# Mutating a nanobody against a bacterial cupin

Target, a bacterial cupin: MLQKLKEIKPKEIIEGYFGKFFHGRNMTIAFWNVKKNSKIPKHNHVHEQCLYVKKGSFKLIMDGKTMKVNENELVFIPSKKPHAGVAITDCELIDIFSPNRTEYSNS

Starting nanobody (both chains numbered sequentially): QLQLVETGGGLVKPGGSLRLSCVVSGFTLRLYGMAWVRQAPGKELEWVSSILYGLRQKYYEDSVKGRFTISTDNAKNTLYLQMSSLKPEDTAVYYCARVDVTEDEYDYWGQGTQVTVSS

This is the structural model for those sequences.
């Protein structure tokens, strides 16, 4: 089923993080616009996560290590692995979660 | 003006219950991580619980798991800590705080509310 991102209204989930979400039975895809310097606090979840930086640079904090994730780079975040982040620039990010992440439902 | 105002503290017997409230103004509570942090007499600050509403995550210090519940009422911009099965070691001043980057960094604090658990 075709979905057009421009027709989806973004949700601000954490200050400066604006997301659009698609949910399958077994996965969720999140498309983020993130303002420069916006922060996401340390958290974890049961979902495996792939974080892809489509545009900009993002600082990921995981396992006590800081890594800079640049444009066209991808990071795998294992299930229940604590992580946090800060947008170094304005960012466009894509997250893929498995299983689906219903917390981000559009209702 | 950012403000965090705690209420709901008091004197309670062991095994009793209290609900702490933190009314927040100057920012939208649901967009931020929020925490409860306590300080017992003569002791350092101790993290108790955190909530990341947008991410649907709640976290608890091991000694309060199963006894304390953190929650929000986003329409009232209010954070809660429901405390049950209270013990003398829960005696402390309880602060609400806004999480900055990690659970150990807080950029705004309330003035605190006293909880005393005594027979």

All structures and binding effects here come from computation, not measurement.

## T102Y

Binder T102, in CDR3, grazes target K42. Does T102Y show enhanced affinity over the starting parent?

Prediction: No, comparable. Tyrosine rests against target K42 and I61, but added contact brings no clear benefit. We keep threonine.

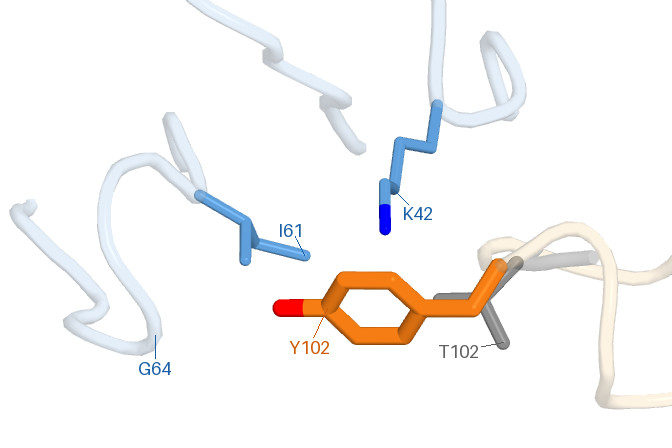
T102Y near target K42, I61 and G64, with the old side chain gray, the new orange and target residues blue. These views use one predicted model apiece and draw its polar contacts as dashes; the discussion ignores those that don't recur across predictions.

## Y32H

In CDR1, Y32 lies against target E15. Can you tell me whether Y32H improves affinity?

Prediction: Yes, affinity improves. Histidine keeps that contact and adds a hydrogen bond to the glutamate, the likely source of the gain. This design becomes the parent.

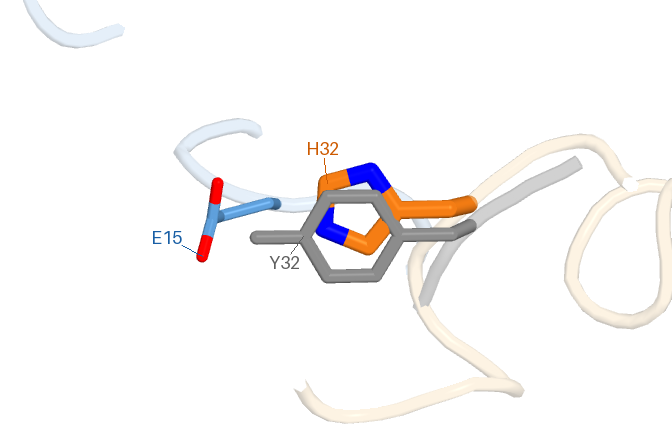
Y32H beside target E15.

## L31I+Q57L

CDR1's L31 lies along target E12 to E15, with a backbone hydrogen bond to E15. CDR2's Q57 brushes target N44 and E103. What happens to affinity with L31I+Q57L?

Prediction: Affinity falls. Isoleucine retains those contacts and L57 meets target H43, so the contacts leave the loss unexplained. The parent stays.

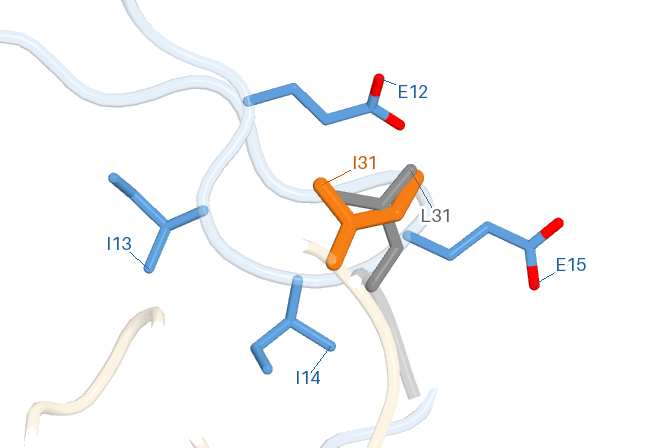
L31I with target E12, I13, I14 and E15.

## R56G+V99M

CDR2's R56 leans on target E103, while CDR3's V99 just reaches target P41. Does R56G+V99M enhance affinity?

Prediction: Yes, enhanced. Glycine nearly lets go of E103, while methionine settles against P41. Its longer nonpolar side chain may suit the proline ring, though either mutation could be responsible. Both carry forward.

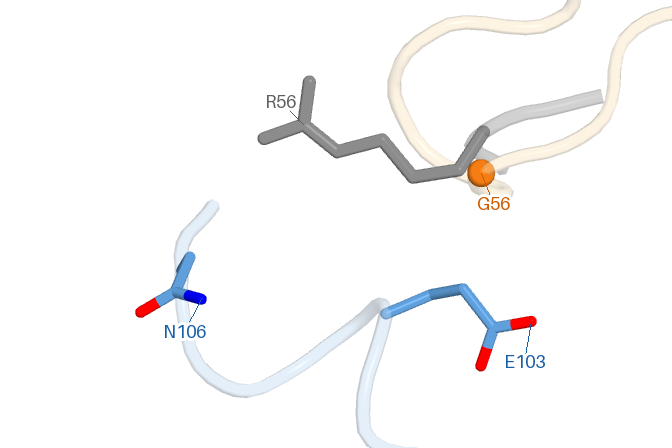
R56G near target E103 and N106.

## L31H+L52M

Binder L31 covers target E12 to E15, and CDR2's L52 touches target P41. Would you say L31H+L52M improves affinity?

Prediction: No, affinity drops sharply. No reliable binding arrangement emerges. A polar ring may fit poorly at 31, but methionine could contribute. Both are discarded.

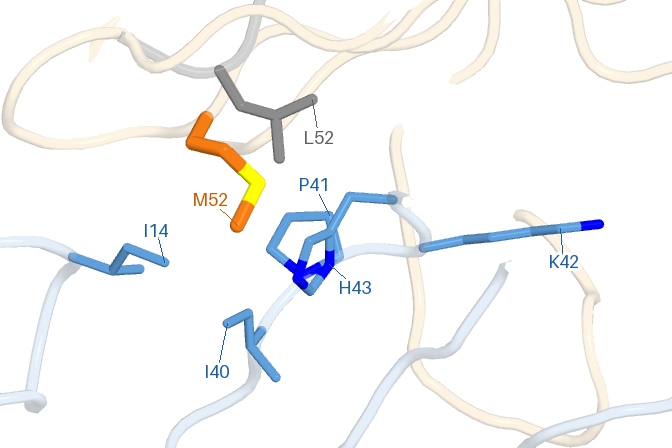
L52M with target I14, I40, P41, K42 and H43.

## L31F

Now binder L31, against target E12 to E15, changes alone. What does L31F do to affinity?

Prediction: Affinity falls steeply. Again the nanobody cannot be placed with confidence. Phenylalanine is also hydrophobic, which suggests that size and shape matter here. Leucine stays.

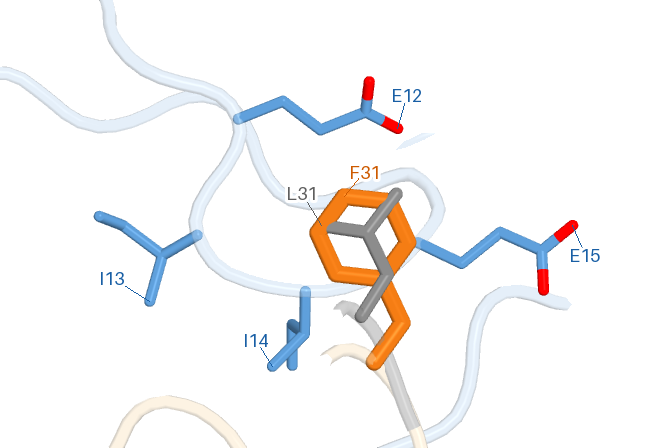
L31F with target E12, I13, I14 and E15.

## G33I+Y59L

CDR1's G33 skims target P41, and CDR2's Y59 hydrogen-bonds to the backbone of target N44. Does G33I+Y59L bind more tightly than the parent?

Prediction: No, less tightly. I33 presses on P41, L59 disengages, and the nanobody shifts. Binder L31 and L55 lose packing against target E15 and I14, respectively, and binder Q57 loses a hydrogen bond to target E103. Bulk at 33 may force the shift. We keep neither mutation.

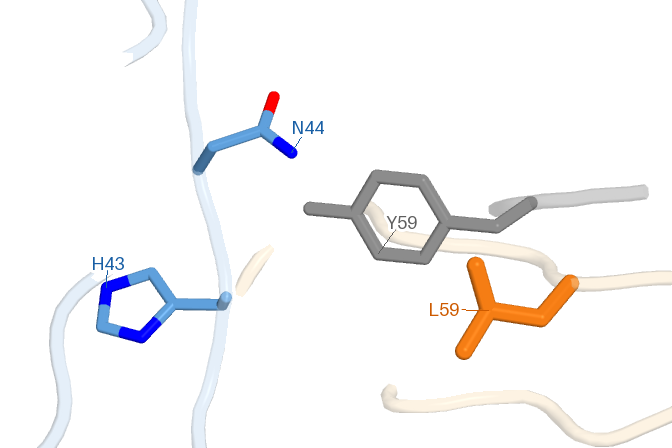
Y59L near target H43 and N44.

## R30T+G33A+G54Y

CDR1's R30 hydrogen-bonds to the backbone of target E12. Binder G33 grazes target P41, and CDR2's G54 grazes target I13 and Y104. Can you tell me whether R30T+G33A+G54Y improves affinity?

Prediction: No, affinity drops greatly. No dependable complex appears. Crowding where the glycines sat, or a lost arginine bond, could explain it. The parent stands.

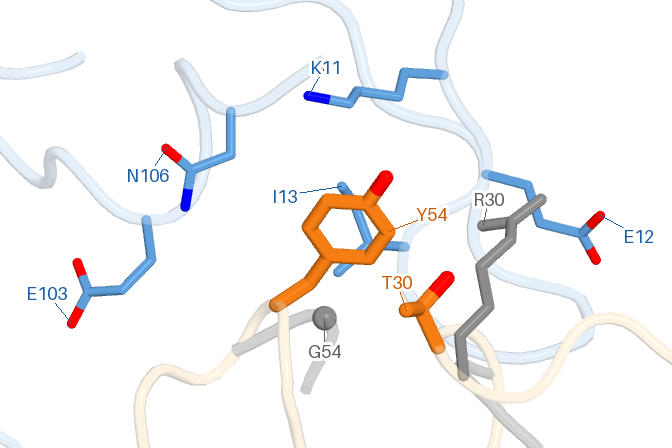
G54Y and R30T with target K11, E12, I13, E103 and N106.

## L29V+Y53P+E103D

The binder's L29 (CDR1), Y53 (CDR2) and E103 (CDR3) make no lasting target contact. What happens to affinity with L29V+Y53P+E103D?

Prediction: Affinity rises. Binder D103 now lies against target K42 and forms a salt bridge, perhaps because the shorter side chain places its charge better. V29 and P53 remain out of contact but could shape their loops. All three carry forward.

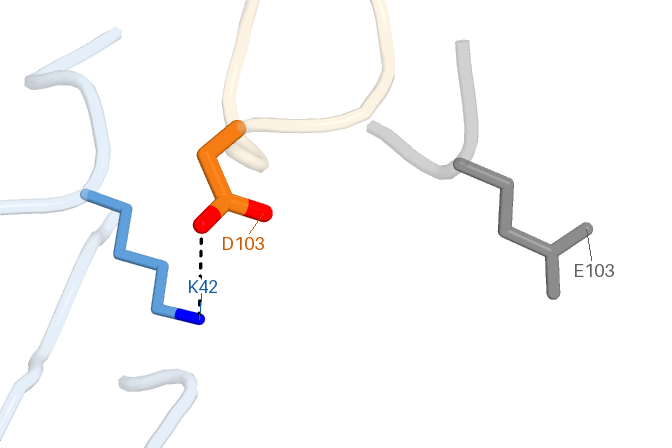
Binder E103D beside target K42, with the old binder overlaid on the new pose.

## Q57L

In this parent, binder Q57 hydrogen-bonds to target E103. Does Q57L alone enhance affinity?

Prediction: No, comparable. Leucine trades the bond for contact with target H43, apparently an even exchange. This points to L31I in the earlier paired loss, although the parent has since changed. Glutamine stays.

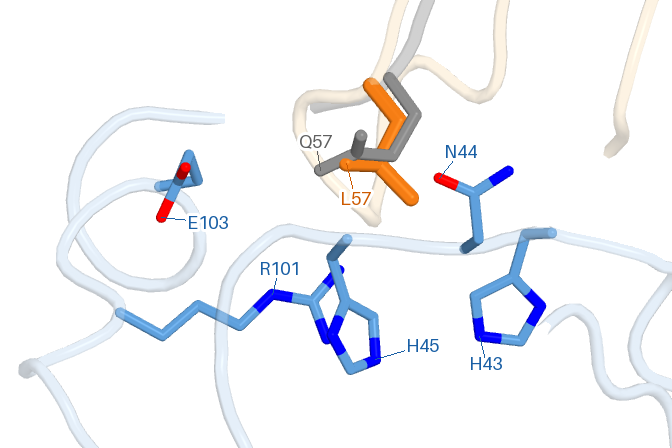
Q57L with target H43, N44, H45, R101 and E103.

## L31E+L52N

Binder L31 touches target E12, I14 and E15, while binder L52 meets target P41. Would you expect L31E+L52N to improve affinity?

Prediction: No, affinity plunges. The binding arrangement becomes uncertain. Both mutations remove nonpolar surface, and the target's nearby glutamates may repel E31. Neither is kept.

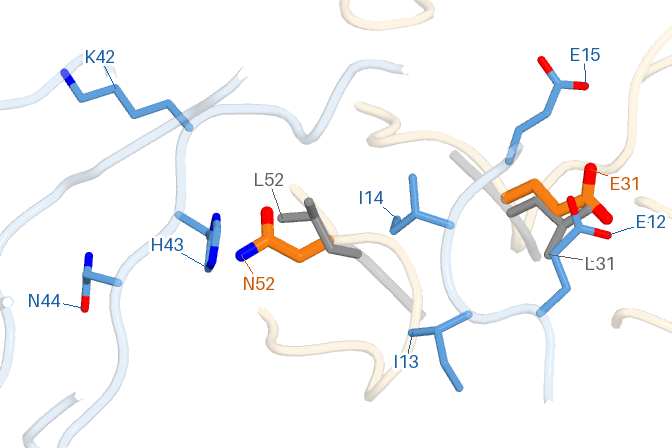
L31E+L52N overlaid on the earlier pose, with target E12 to E15 and K42 to N44.

## L52V

This time binder L52, against target P41, changes alone. What happens to affinity with L52V?

Prediction: Affinity holds steady. Valine still reaches P41, so a smaller aliphatic side chain seems sufficient. The parent is unchanged.

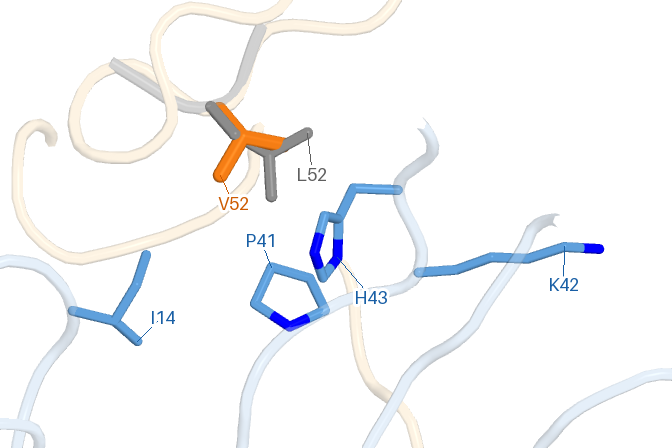
L52V with target I14, P41, K42 and H43.

## L52I+D100L

Binder L52 rests on target P41, and CDR3's D100 forms a salt bridge with target K39. Does L52I+D100L show enhanced affinity?

Prediction: Yes, enhanced. Isoleucine keeps the P41 contact, while L100 gives up the bridge and only brushes P41. The contacts do not explain the gain, but that bridge appears dispensable. This design becomes the parent.

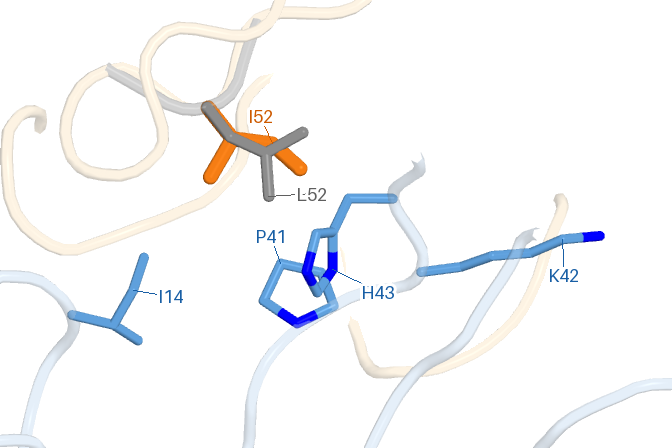
L52I with target I14, P41, K42 and H43.

## I52F+G56R+D107G

Binder I52 touches target P41, binder G56 skims target E103, and CDR3's D107 has no stable partner. Can you tell me whether I52F+G56R+D107G improves affinity?

Prediction: No, affinity drops sharply. F52 adds target H43, and R56 reaches target E103, N106 and S107. However, binder D103 loses its bridge to target K42, and binder L55 its backbone hydrogen bond to target R101. The larger side chains may displace better interactions. We keep the parent.

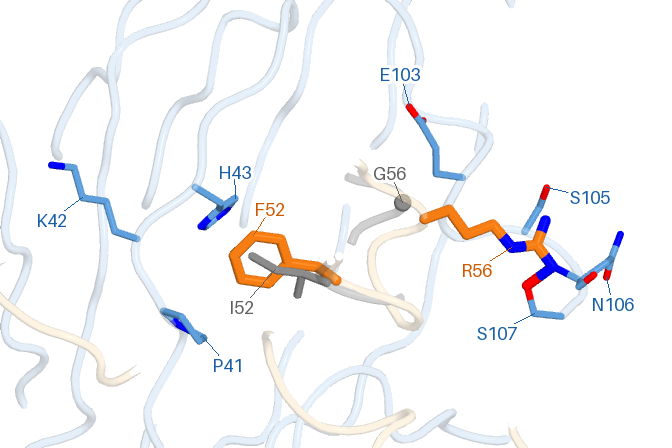
I52F and G56R with target P41 to H43, E103 and S105 to S107.

## L100T

Binder L100 makes only glancing contact with target P41. How does affinity respond to L100T?

Prediction: Affinity holds steady. Threonine skims target P41 and K42. Binder V101 gains packing against target I61 and A84 but loses its backbone bond to K42, changes that may cancel. Leucine stays.

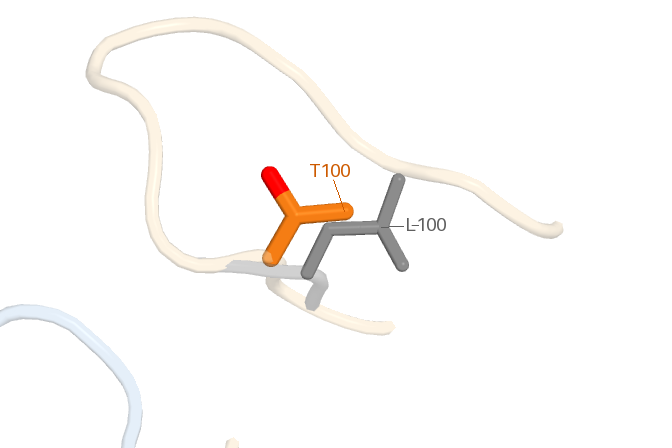
L100T, with no target residue close enough to draw.

## Y59L

Binder Y59 lies against target H43 and hydrogen-bonds to the backbone of target N44. Does Y59L alone enhance affinity?

Prediction: No, comparable. Leucine disengages, but binder Q57 takes over both contacts, probably compensating. That casts suspicion on G33I in the earlier pair, albeit in a different parent. Tyrosine stays.

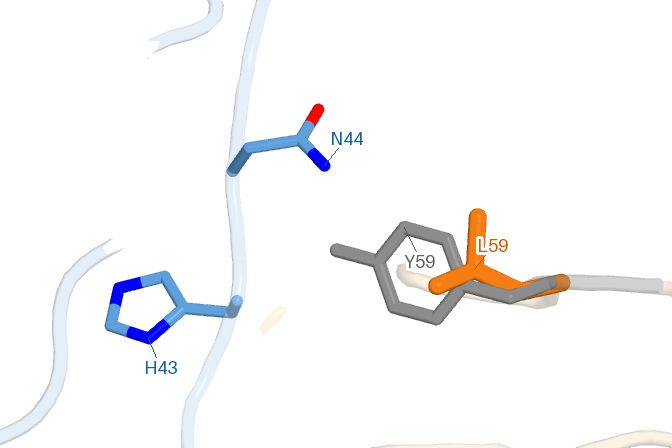
Y59L beside target H43 and N44.

## L31N

Binder L31 sits against target E12, I14 and E15, its backbone bonded to that of E15. Would you say L31N improves affinity?

Prediction: No, affinity drops. Asparagine keeps the same partners, but its polar amide is probably a poorer match for nonpolar I14. We keep leucine.

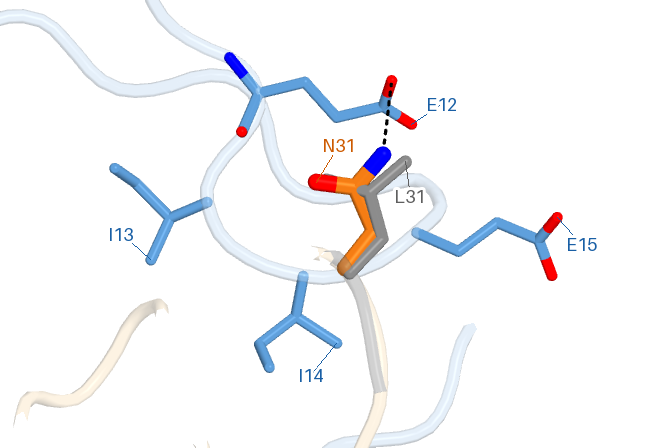
L31N with target E12, I13, I14 and E15.

## What this cupin wants from a binder

The best design carries L29V+Y32H+L52I+Y53P+R56G+V99M+D100L+E103D. It is predicted to bind far better than the start, through a confidently modelled interface.

Its sequence: QLQLVETGGGLVKPGGSLRLSCVVSGFTVRLHGMAWVRQAPGKELEWVSSIIPGLGQKYYEDSVKGRFTISTDNAKNTLYLQMSSLKPEDTAVYYCARMLVTDDEYDYWGQGTQVTVSS

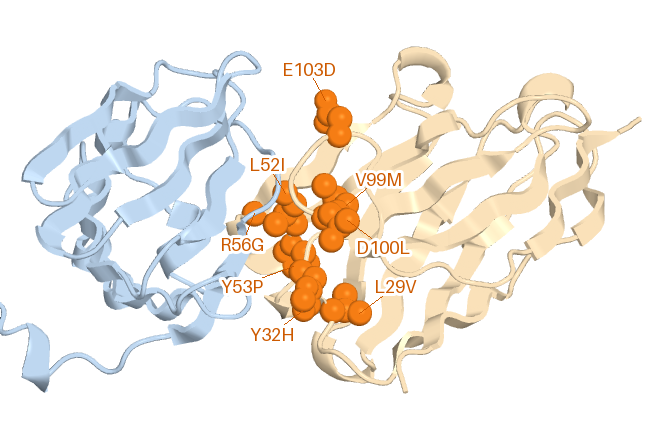
The final complex, target pale blue and binder pale orange, with side chains that differ from the start as orange spheres.

In CDR1, the predictions favor leucine at 31 against target E12, I14 and E15, since every design replacing it fares worse. Beside it, R30 bonds to the target backbone. Histidine is preferred to tyrosine at 32, although in the final model it touches target E15 without the hydrogen bond.

In CDR2, they favor a modest aliphatic side chain at 52 against target P41. Binder L55, never mutated, nestles among target I14, I40, H43 and Y104. Positions 57 and 59 each tolerate leucine.

In CDR3, V101 pairs its backbone with target K42, and the favored design adds a salt bridge from binder D103 to that lysine. Position 100 appears to need no charge.

The predictions argue against aromatic or polar residues at binder position 31. More tentatively, since the evidence comes from combined mutations, they argue against enlarging binder G33 and G54 or adding bulk at 52 and 56 together.